# Binding the HscB C-Terminal Domain, Mutation by Mutation

Target, the C-terminal oligomerisation domain of the co-chaperone HscB from Hanseniaspora: MFNKLNRNVILKRSISYDKLFPLTIKSPTNYVINLDKLRKENRQLLLQNRNDSIKTGEINDTYKNLSDDVSRYILYTNTLFNNNIDVGGIDSDPRFNKINDFEFLEEVMDTMEQTDSIRNIEELETMKSNVEESCNDLKTGIERDFENKSFEDSLQKFMKLKYLNNIKNHIDRRIEVVEEMEEN

Starting binder, a 63-residue minibinder and the first parent sequence: MSDDEERYERLEKLAERMAKRYEEVAKSGDGEDNEDEKKFYQQMLEQVEELMEKTLKKIEKAK

A model of the two together, with the target as the first chain:
Amino acid sequence: MFNKLNRNVILKRSISYDKLFPLTIKSPTNYVINLDKLRKENRQLLLQNRNDSIKTGEINDTYKNLSDDVSRYILYTNTLFNNNIDVGGIDSDPRFNKINDFEFLEEVMDTMEQTDSIRNIEELETMKSNVEESCNDLKTGIERDFENKSFEDSLQKFMKLKYLNNIKNHIDRRIEVVEEMEEN
Amino acid sequence: MSDDEERYERLEKLAERMAKRYEEVAKSGDGEDNEDEKKFYQQMLEQVEELMEKTLKKIEKAK
């Protein structure tokens, strides 16, 4: 019998996301990543490991978490700050649902109201692009917060990112409505 | 009027905007998109109400 303890340690051992995807992720704090590069590296890793179902499962699970801004944030905070937060539990966790920035909440309302008044698809796409730029600024800030080991600052930016993602979804729904009106 | 009292009035107006929008979304339908949008405004209202409570406590301490 091969040593059960050694086999169980090997089977339960997992590799950190930055070591699993070293071409895409340069450090454990490198939150801003190129998703096209991640997708290409994922496909390469799956091919290289096609005969190892445990490894391909790990690659697929990590890829799914890295592909989404919300699950990526949770993965990074759990690794960097030794948290045990499950992605499915963030909506019920009071830490993840508090914003103490009045001016940001005002801006969110202004943007939602503006979206509802715009009938030009080009203007809606421009508004979406501006929101995407704000999302990118927040993600860059989260990466800096991780580098500085500032969990609480990163959390505030993450909560704002969730609101901006909702605005982007609202703009997309508005674009669909306007496109339908133009088609008859 | 103090800075905290002015802040409280701005928060009240923001809460009124959010509540009006919530009611409009609730009247427009029962789709999944409507439920997400209702939840969005409800969550924002909860945040604004908490900020109002904190501001009110500051106003009361200044007396």

Every structure and every effect on binding described here is computed by a prediction model; none has been measured in a laboratory.

The binder lays two helices on the target. Its helix 1 runs along the target's Phe102, Glu106, Met109, Asp110, Glu113 and Asp116, a strip that is greasy in places and acidic in others. Its helix 2 covers Leu105, Val108, Met112, Tyr163 and Asn166, and reaches the loop from Asn97 to Asp101. Each mutant below is compared with the parent sequence of the moment.

## Arginine 10 to tryptophan, arginine 17 to serine, phenylalanine 40 to glutamine

In the parent sequence, Arg10 packs against the target's Phe102 and pairs with Glu106. Arg17 lies on Met109 and forms salt bridges with Asp110 and Glu113. Phe40 sits among Val108, Met112, Tyr163 and Asn166. In which direction do these three mutations push binding?

Downward, and by a large margin, in the prediction; the parent sequence stays. The model settles on no reliable placement for the mutant, so its new contacts cannot be read. Losing charge at 17 and an aromatic ring at 40 may both contribute.

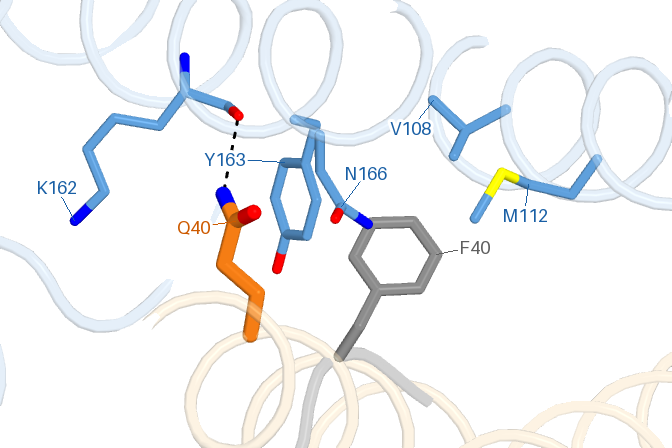
Phenylalanine 40 to glutamine, old side chain gray and new one orange, beside the target's Val108, Met112, Lys162, Tyr163 and Asn166 in blue. Each close-up shows one of several predicted models, with close polar atoms joined by dashes; the text counts only contacts that most of the models share.

## Methionine 18 to alanine, glutamate 37 to leucine

Met18 packs on the target's Met109, while Glu37 only grazes Met112 and His170. Would you be able to tell me whether this pair damages the interface?

No, it likely benefits binding, and both mutations enter the parent sequence. Ala18 keeps just a light touch on Met109, but Leu37 now packs against His170. That added nonpolar contact is a plausible source of the predicted gain, though the two changes are not separated.

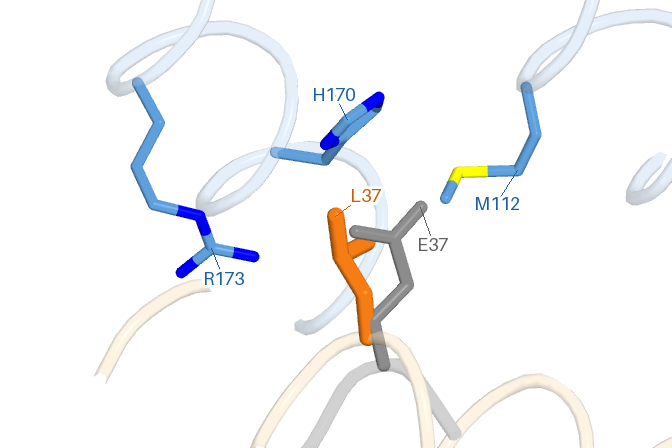
Glutamate 37 to leucine, near the target's Met112, His170 and Arg173.

## Arginine 7 to leucine, aspartate 36 to alanine

Arg7 packs on the target's Phe102, and Asp36 makes slight contact with Arg173. If these mutations were the only difference from the parent sequence, would binding remain the same?

Yes, it is predicted to remain about the same, and the parent sequence is kept. Leu7 still covers Phe102, whereas Ala36 has no lasting contact. Elsewhere, Gln43 gains a backbone hydrogen bond to Tyr163, and Gln47 packs on that same residue. Phe102 apparently accepts either side chain at 7.

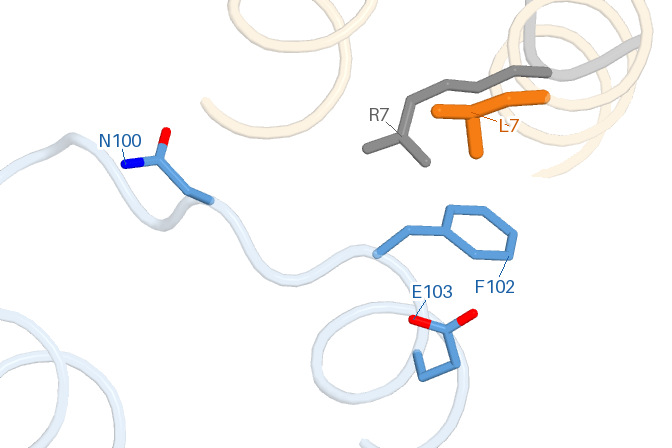
Arginine 7 to leucine, near the target's Asn100, Phe102 and Glu103.

## Phenylalanine 40 to tyrosine, lysine 54 to glutamine

Phe40 fills the space between the target's Val108, Met112, Tyr163 and Asn166; Lys54 hydrogen-bonds to Asn100. How would you describe the impact of changing both?

Negative, most likely, so the parent sequence stands. Tyr40 keeps all four of its neighbors, but Gln54 hardly meets Asn100, and Glu50 no longer packs on Lys98. The extra hydroxyl at 40 may sit poorly in a largely nonpolar pocket, though the change at 54 could share the blame.

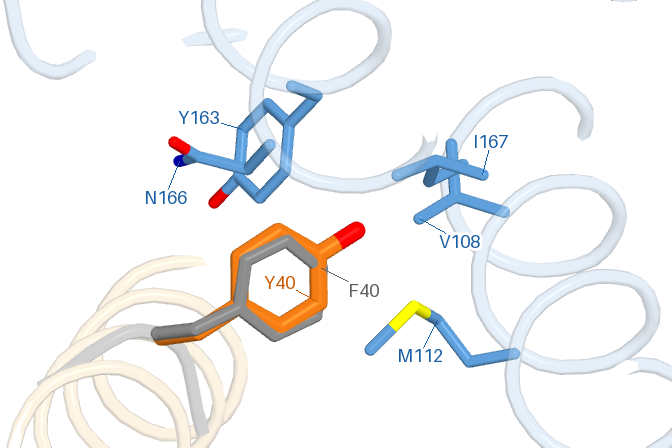
Phenylalanine 40 to tyrosine, near the target's Val108, Met112, Tyr163, Asn166 and Ile167.

## Leucine 14 to valine, lysine 54 to asparagine

Leu14 packs on four target residues: Phe102, Leu105, Glu106 and Met109. Lys54 again hydrogen-bonds to Asn100. I'd welcome your opinion on whether this mutant pushes affinity up or down.

Neither direction, it seems: predicted binding is about level, and the parent sequence is unchanged. That is surprising, since the smaller Val14 packs only on Glu106 and Asn54 holds nothing steadily. The contacts don't explain why so little is lost.

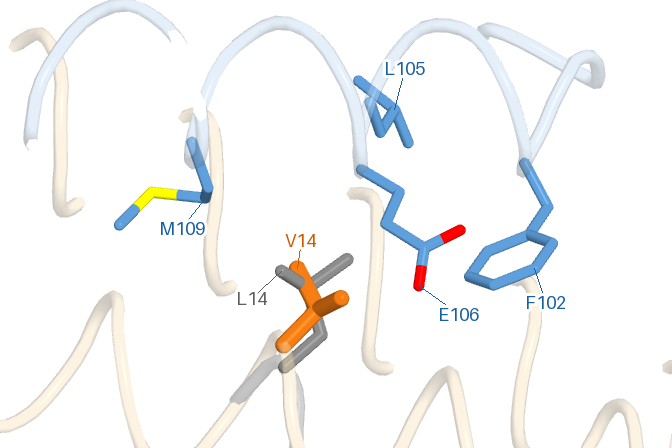
Leucine 14 to valine, near the target's Phe102, Leu105, Glu106 and Met109.

## Leucine 11 to phenylalanine, tyrosine 41 to phenylalanine

Leu11 packs on the target's Phe102, and Tyr41 on Met109. Tell me plainly whether two phenylalanines here help or harm binding.

They harm it, according to the prediction, and neither is carried forward. Yet both new rings keep the old contacts. Asp33 even gains a salt bridge with Arg173, Phe40 reaches Ile167, and Met44 adds a backbone hydrogen bond to Tyr163; only Arg7's packing on Phe102 disappears. The contact list does not account for this result.

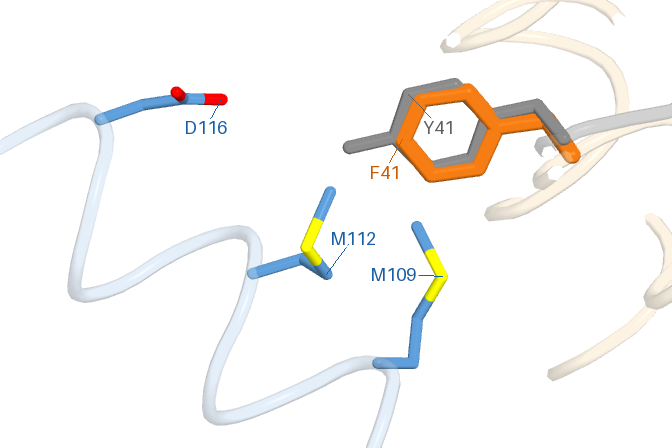
Tyrosine 41 to phenylalanine, near the target's Met109, Met112 and Asp116.

## Methionine 44 to leucine, glutamine 47 to asparagine

Met44 packs on the target's Leu105, Val108 and Met109. Gln47 packs on Asn97 and Lys98, and its side chain hydrogen-bonds to the backbone of Asn97 and Ile99. In which direction do these mutations push binding?

Upward, by prediction, and both join the parent sequence. Leu44 packs on Leu105 and Tyr163. Asn47 keeps the bond to Ile99's backbone while packing on Lys98, Ile99 and Leu105, and Phe40 now touches Ile167. The shorter amide may simply fit the loop better, but the two mutations arrive together.

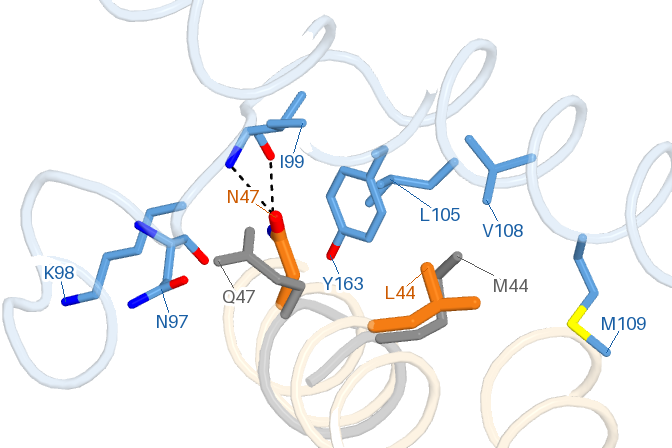
Methionine 44 to leucine and glutamine 47 to asparagine, near the target's Asn97, Lys98, Ile99, Leu105, Val108, Met109 and Tyr163.

## Arginine 17 to histidine, alanine 18 to lysine

Arg17 packs on the target's Met109 and bridges to Asp110 and Glu113; Ala18 lightly brushes Met109. Would you be able to tell me whether this mutant damages the interface?

Yes, predicted binding suffers badly, and the parent sequence remains. His17 retains only Glu113, through packing and a hydrogen bond. Lys18 packs on Met109 and hydrogen-bonds to its backbone, without rescuing the mutant. Histidine is mostly uncharged at neutral pH, so a weaker match to the acidic pair is a likely factor.

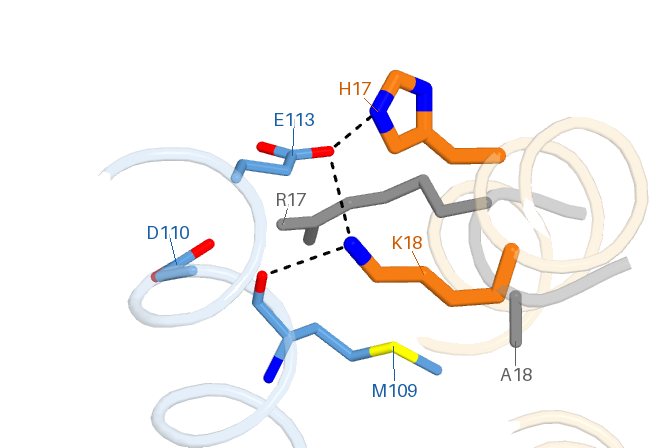
Arginine 17 to histidine and alanine 18 to lysine, near the target's Met109, Asp110 and Glu113.

## Leucine 11 to tyrosine, arginine 17 to aspartate, asparagine 47 to leucine

Leu11 packs on the target's Phe102, Arg17 bridges to Asp110 and Glu113, and Asn47 grips the loop at Lys98 and Ile99 and packs on Leu105. If these were the only differences from the parent sequence, would binding remain the same?

No, it would decrease greatly, the model predicts, and all three are dropped. Tyr11 stays on Phe102, and Leu47 packs widely, from Asn97 to Ile99 and on Leu105 and Tyr163, but has no hydrogen bond. Asp17 places a negative charge close to Glu113, where repulsion is the clearest suspect.

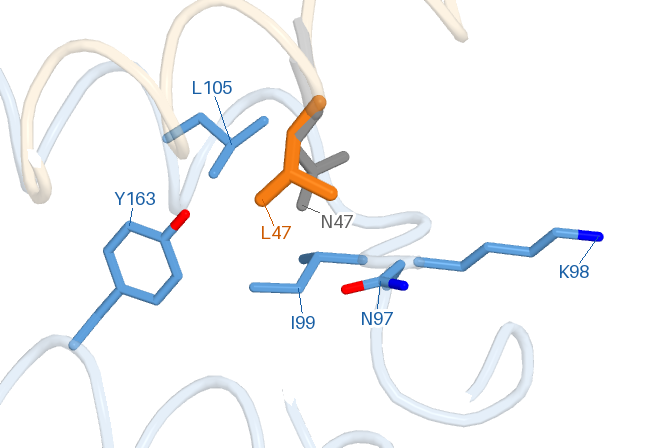
Asparagine 47 to leucine, near the target's Asn97, Lys98, Ile99, Leu105 and Tyr163.

## Arginine 10 to serine, alanine 18 to aspartate

Arg10 packs on the target's Phe102 and pairs with Glu106, while Ala18 barely reaches Met109. How would you describe the impact of this mutant?

Negligible, most likely; the parent sequence carries on. Ser10 still meets Phe102 but loses the salt bridge. Asp18 packs on Met109, Arg21 leaves that residue, and Lys54 regains its hydrogen bond to Asn100. The Glu106 salt bridge may matter little, unless another change offsets its loss.

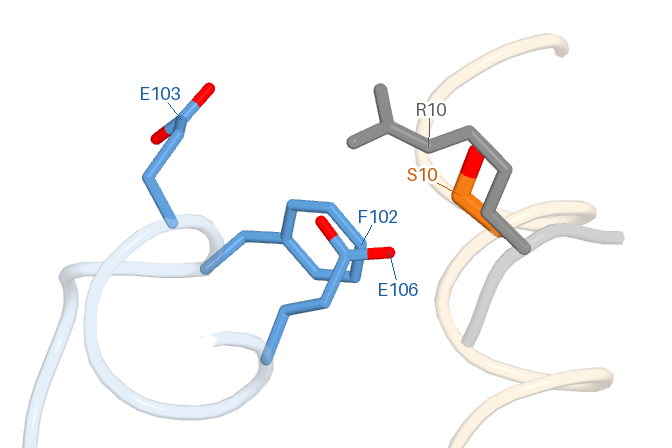
Arginine 10 to serine, near the target's Phe102, Glu103 and Glu106.

## Lysine 39 to tyrosine, phenylalanine 40 to aspartate, leucine 51 to methionine

Lys39 has no steady partner. Phe40 packs on the target's Val108, Met112, Tyr163, Asn166 and Ile167, and Leu51 on Asn100 and Phe102. I'd welcome your opinion on whether this mutant pushes affinity up or down.

Down, and far down, in the prediction, so the parent sequence holds. Tyr39 just grazes Asp91, and Met51 keeps both of its contacts. Asp40 is left with Asn166 alone, by packing and a hydrogen bond. A charged group facing a largely nonpolar pocket is the probable problem.

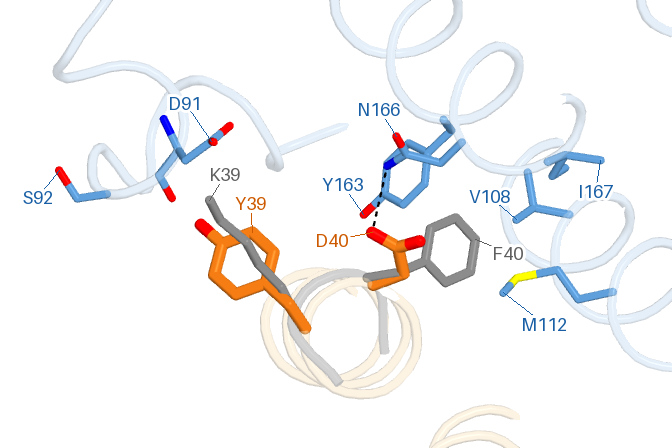
Lysine 39 to tyrosine and phenylalanine 40 to aspartate, near the target's Asp91, Ser92, Val108, Met112, Tyr163, Asn166 and Ile167.

## Arginine 7 to leucine, arginine 10 to lysine, glutamate 50 to asparagine

Arg7 and Arg10 both pack on the target's Phe102, with Arg10 also bridging to Glu106. Glu50 packs on Lys98 and pairs with its charge. Tell me plainly whether this mutant helps or harms binding.

It helps, as far as the model can tell, and all three mutations enter the parent sequence. Leu7 and Lys10 stay on Phe102, though the Glu106 bridge is gone, and Asn50 scarcely touches Lys98. Gln43 gains two hydrogen bonds, from its side chain to Asp91's backbone and from its own backbone to Asn97, and Leu44 adds Val108. Those gains may outweigh the lost salt bridges; no single mutation can claim the credit.

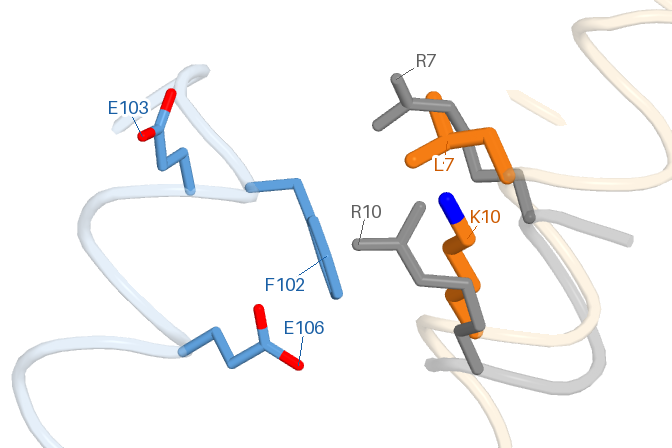
Arginine 7 to leucine and arginine 10 to lysine, near the target's Phe102, Glu103 and Glu106.

## Leucine 14 to arginine, leucine 37 to isoleucine

Leu14 packs on the target's Phe102, Leu105, Glu106 and Met109; Leu37 packs on His170. In which direction does this pair push binding?

Downward, by prediction, and the parent sequence is retained. Arg14 gains salt bridges with Glu106 and Asp110 but gives up Leu105, while Ile37 stays on His170. Arg21 and Tyr41 lose Met109, and Leu44 loses Val108. New charge pairs seemingly do not repay the lost nonpolar packing.

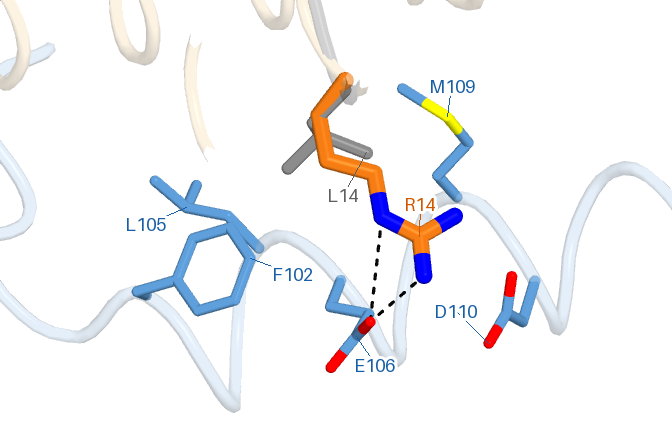
Leucine 14 to arginine, near the target's Phe102, Leu105, Glu106, Met109 and Asp110.

## Alanine 15 to leucine, arginine 21 to alanine

Ala15 has no steady contact with the target. Arg21 packs on Met109 and forms a salt bridge with Asp116. Would you be able to tell me whether this mutant damages the interface?

No, binding likely holds at about the same level, though the parent sequence is not replaced. Leu15 still finds no partner, and Ala21 only skims Met109. Gln43 loses its bond to Asp91's backbone, and Leu44 its packing on Leu105. The Asp116 salt bridge may add little, or Leu15 may compensate in some way the contacts don't show.

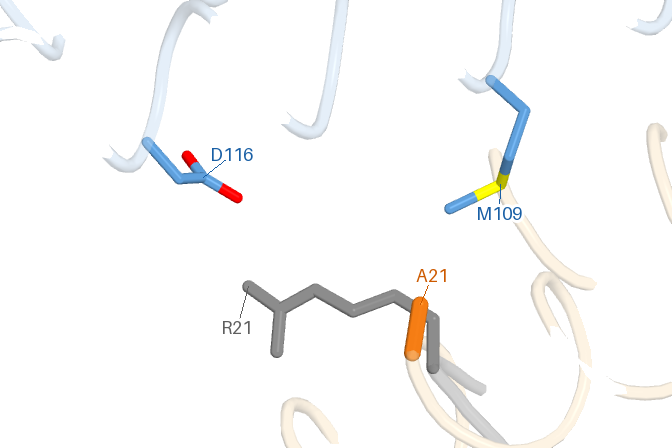
Arginine 21 to alanine, near the target's Met109 and Asp116.

## Lysine 39 to arginine, asparagine 47 to arginine

Lys39 now pairs with the target's Asp91. Asn47 packs on Asn97, Lys98, Ile99 and Leu105, and its side chain hydrogen-bonds to Ile99's backbone. If these were the only differences from the parent sequence, would binding remain the same?

No, it would decrease, the model predicts, and the parent sequence survives. Arg39 finds no steady partner, Arg47 keeps only Asn97, and Gln43 loses its hydrogen bonds to Asp91, Asn97 and Tyr163. Arginine is probably too bulky for the place asparagine occupies.

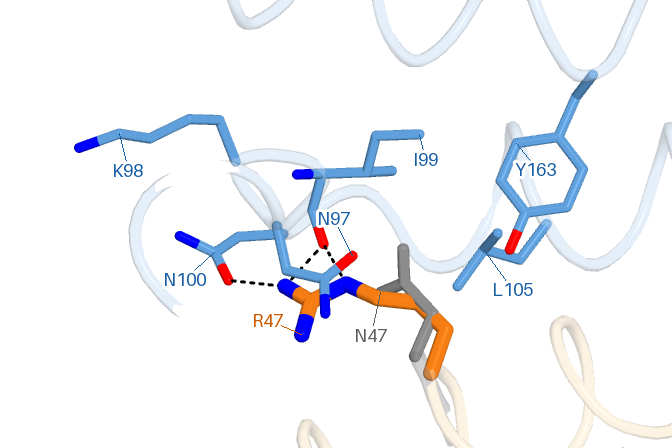
Asparagine 47 to arginine, near the target's Asn97, Lys98, Ile99, Asn100, Leu105 and Tyr163.

## The best design

The overall best is the parent sequence that emerged from the arginine 7, arginine 10 and glutamate 50 mutant. It carries Leu7, Lys10, Ala18, Leu37, Leu44, Asn47 and Asn50, and is predicted to bind far better than the starting binder.

Best design: MSDDEELYEKLEKLAERAAKRYEEVAKSGDGEDNEDLKKFYQQLLENVENLMEKTLKKIEKAK

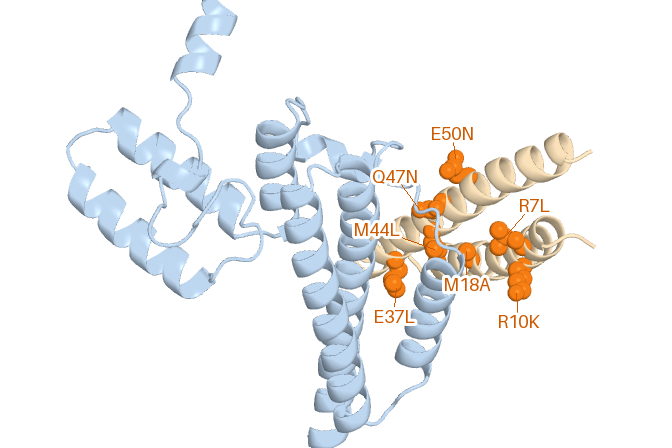
The whole final complex, target pale blue and binder pale orange, with side chains that differ from the start as orange spheres.

## What this target wants from a binder

The predictions favor a nonpolar core flanked by selective charge. At position 40, phenylalanine suits the pocket around Val108, Met112 and Tyr163; every mutant with glutamine, tyrosine or aspartate there fares worse, always alongside other changes. Leucines at 14 and 44 serve the neighboring surface around Leu105, although valine at 14 appears tolerable. Leu7 and Leu11 cover Phe102, and larger aromatics at 11 appear only in weaker mutants.

Position 17 favors arginine, facing Asp110 and Glu113: serine, histidine and aspartate all occur in much weaker mutants. Other salt bridges, at 10, 21 and 50, look more expendable. At 47, asparagine suits the loop better than leucine or arginine seem to, pairing small size with a hydrogen bond to Ile99's backbone.

What to avoid, then, is polarity or charge in the pocket at 40, negative charge near Glu113, and bulk against the loop at 47. Because mutations arrived in groups, these remain predicted preferences, not isolated effects.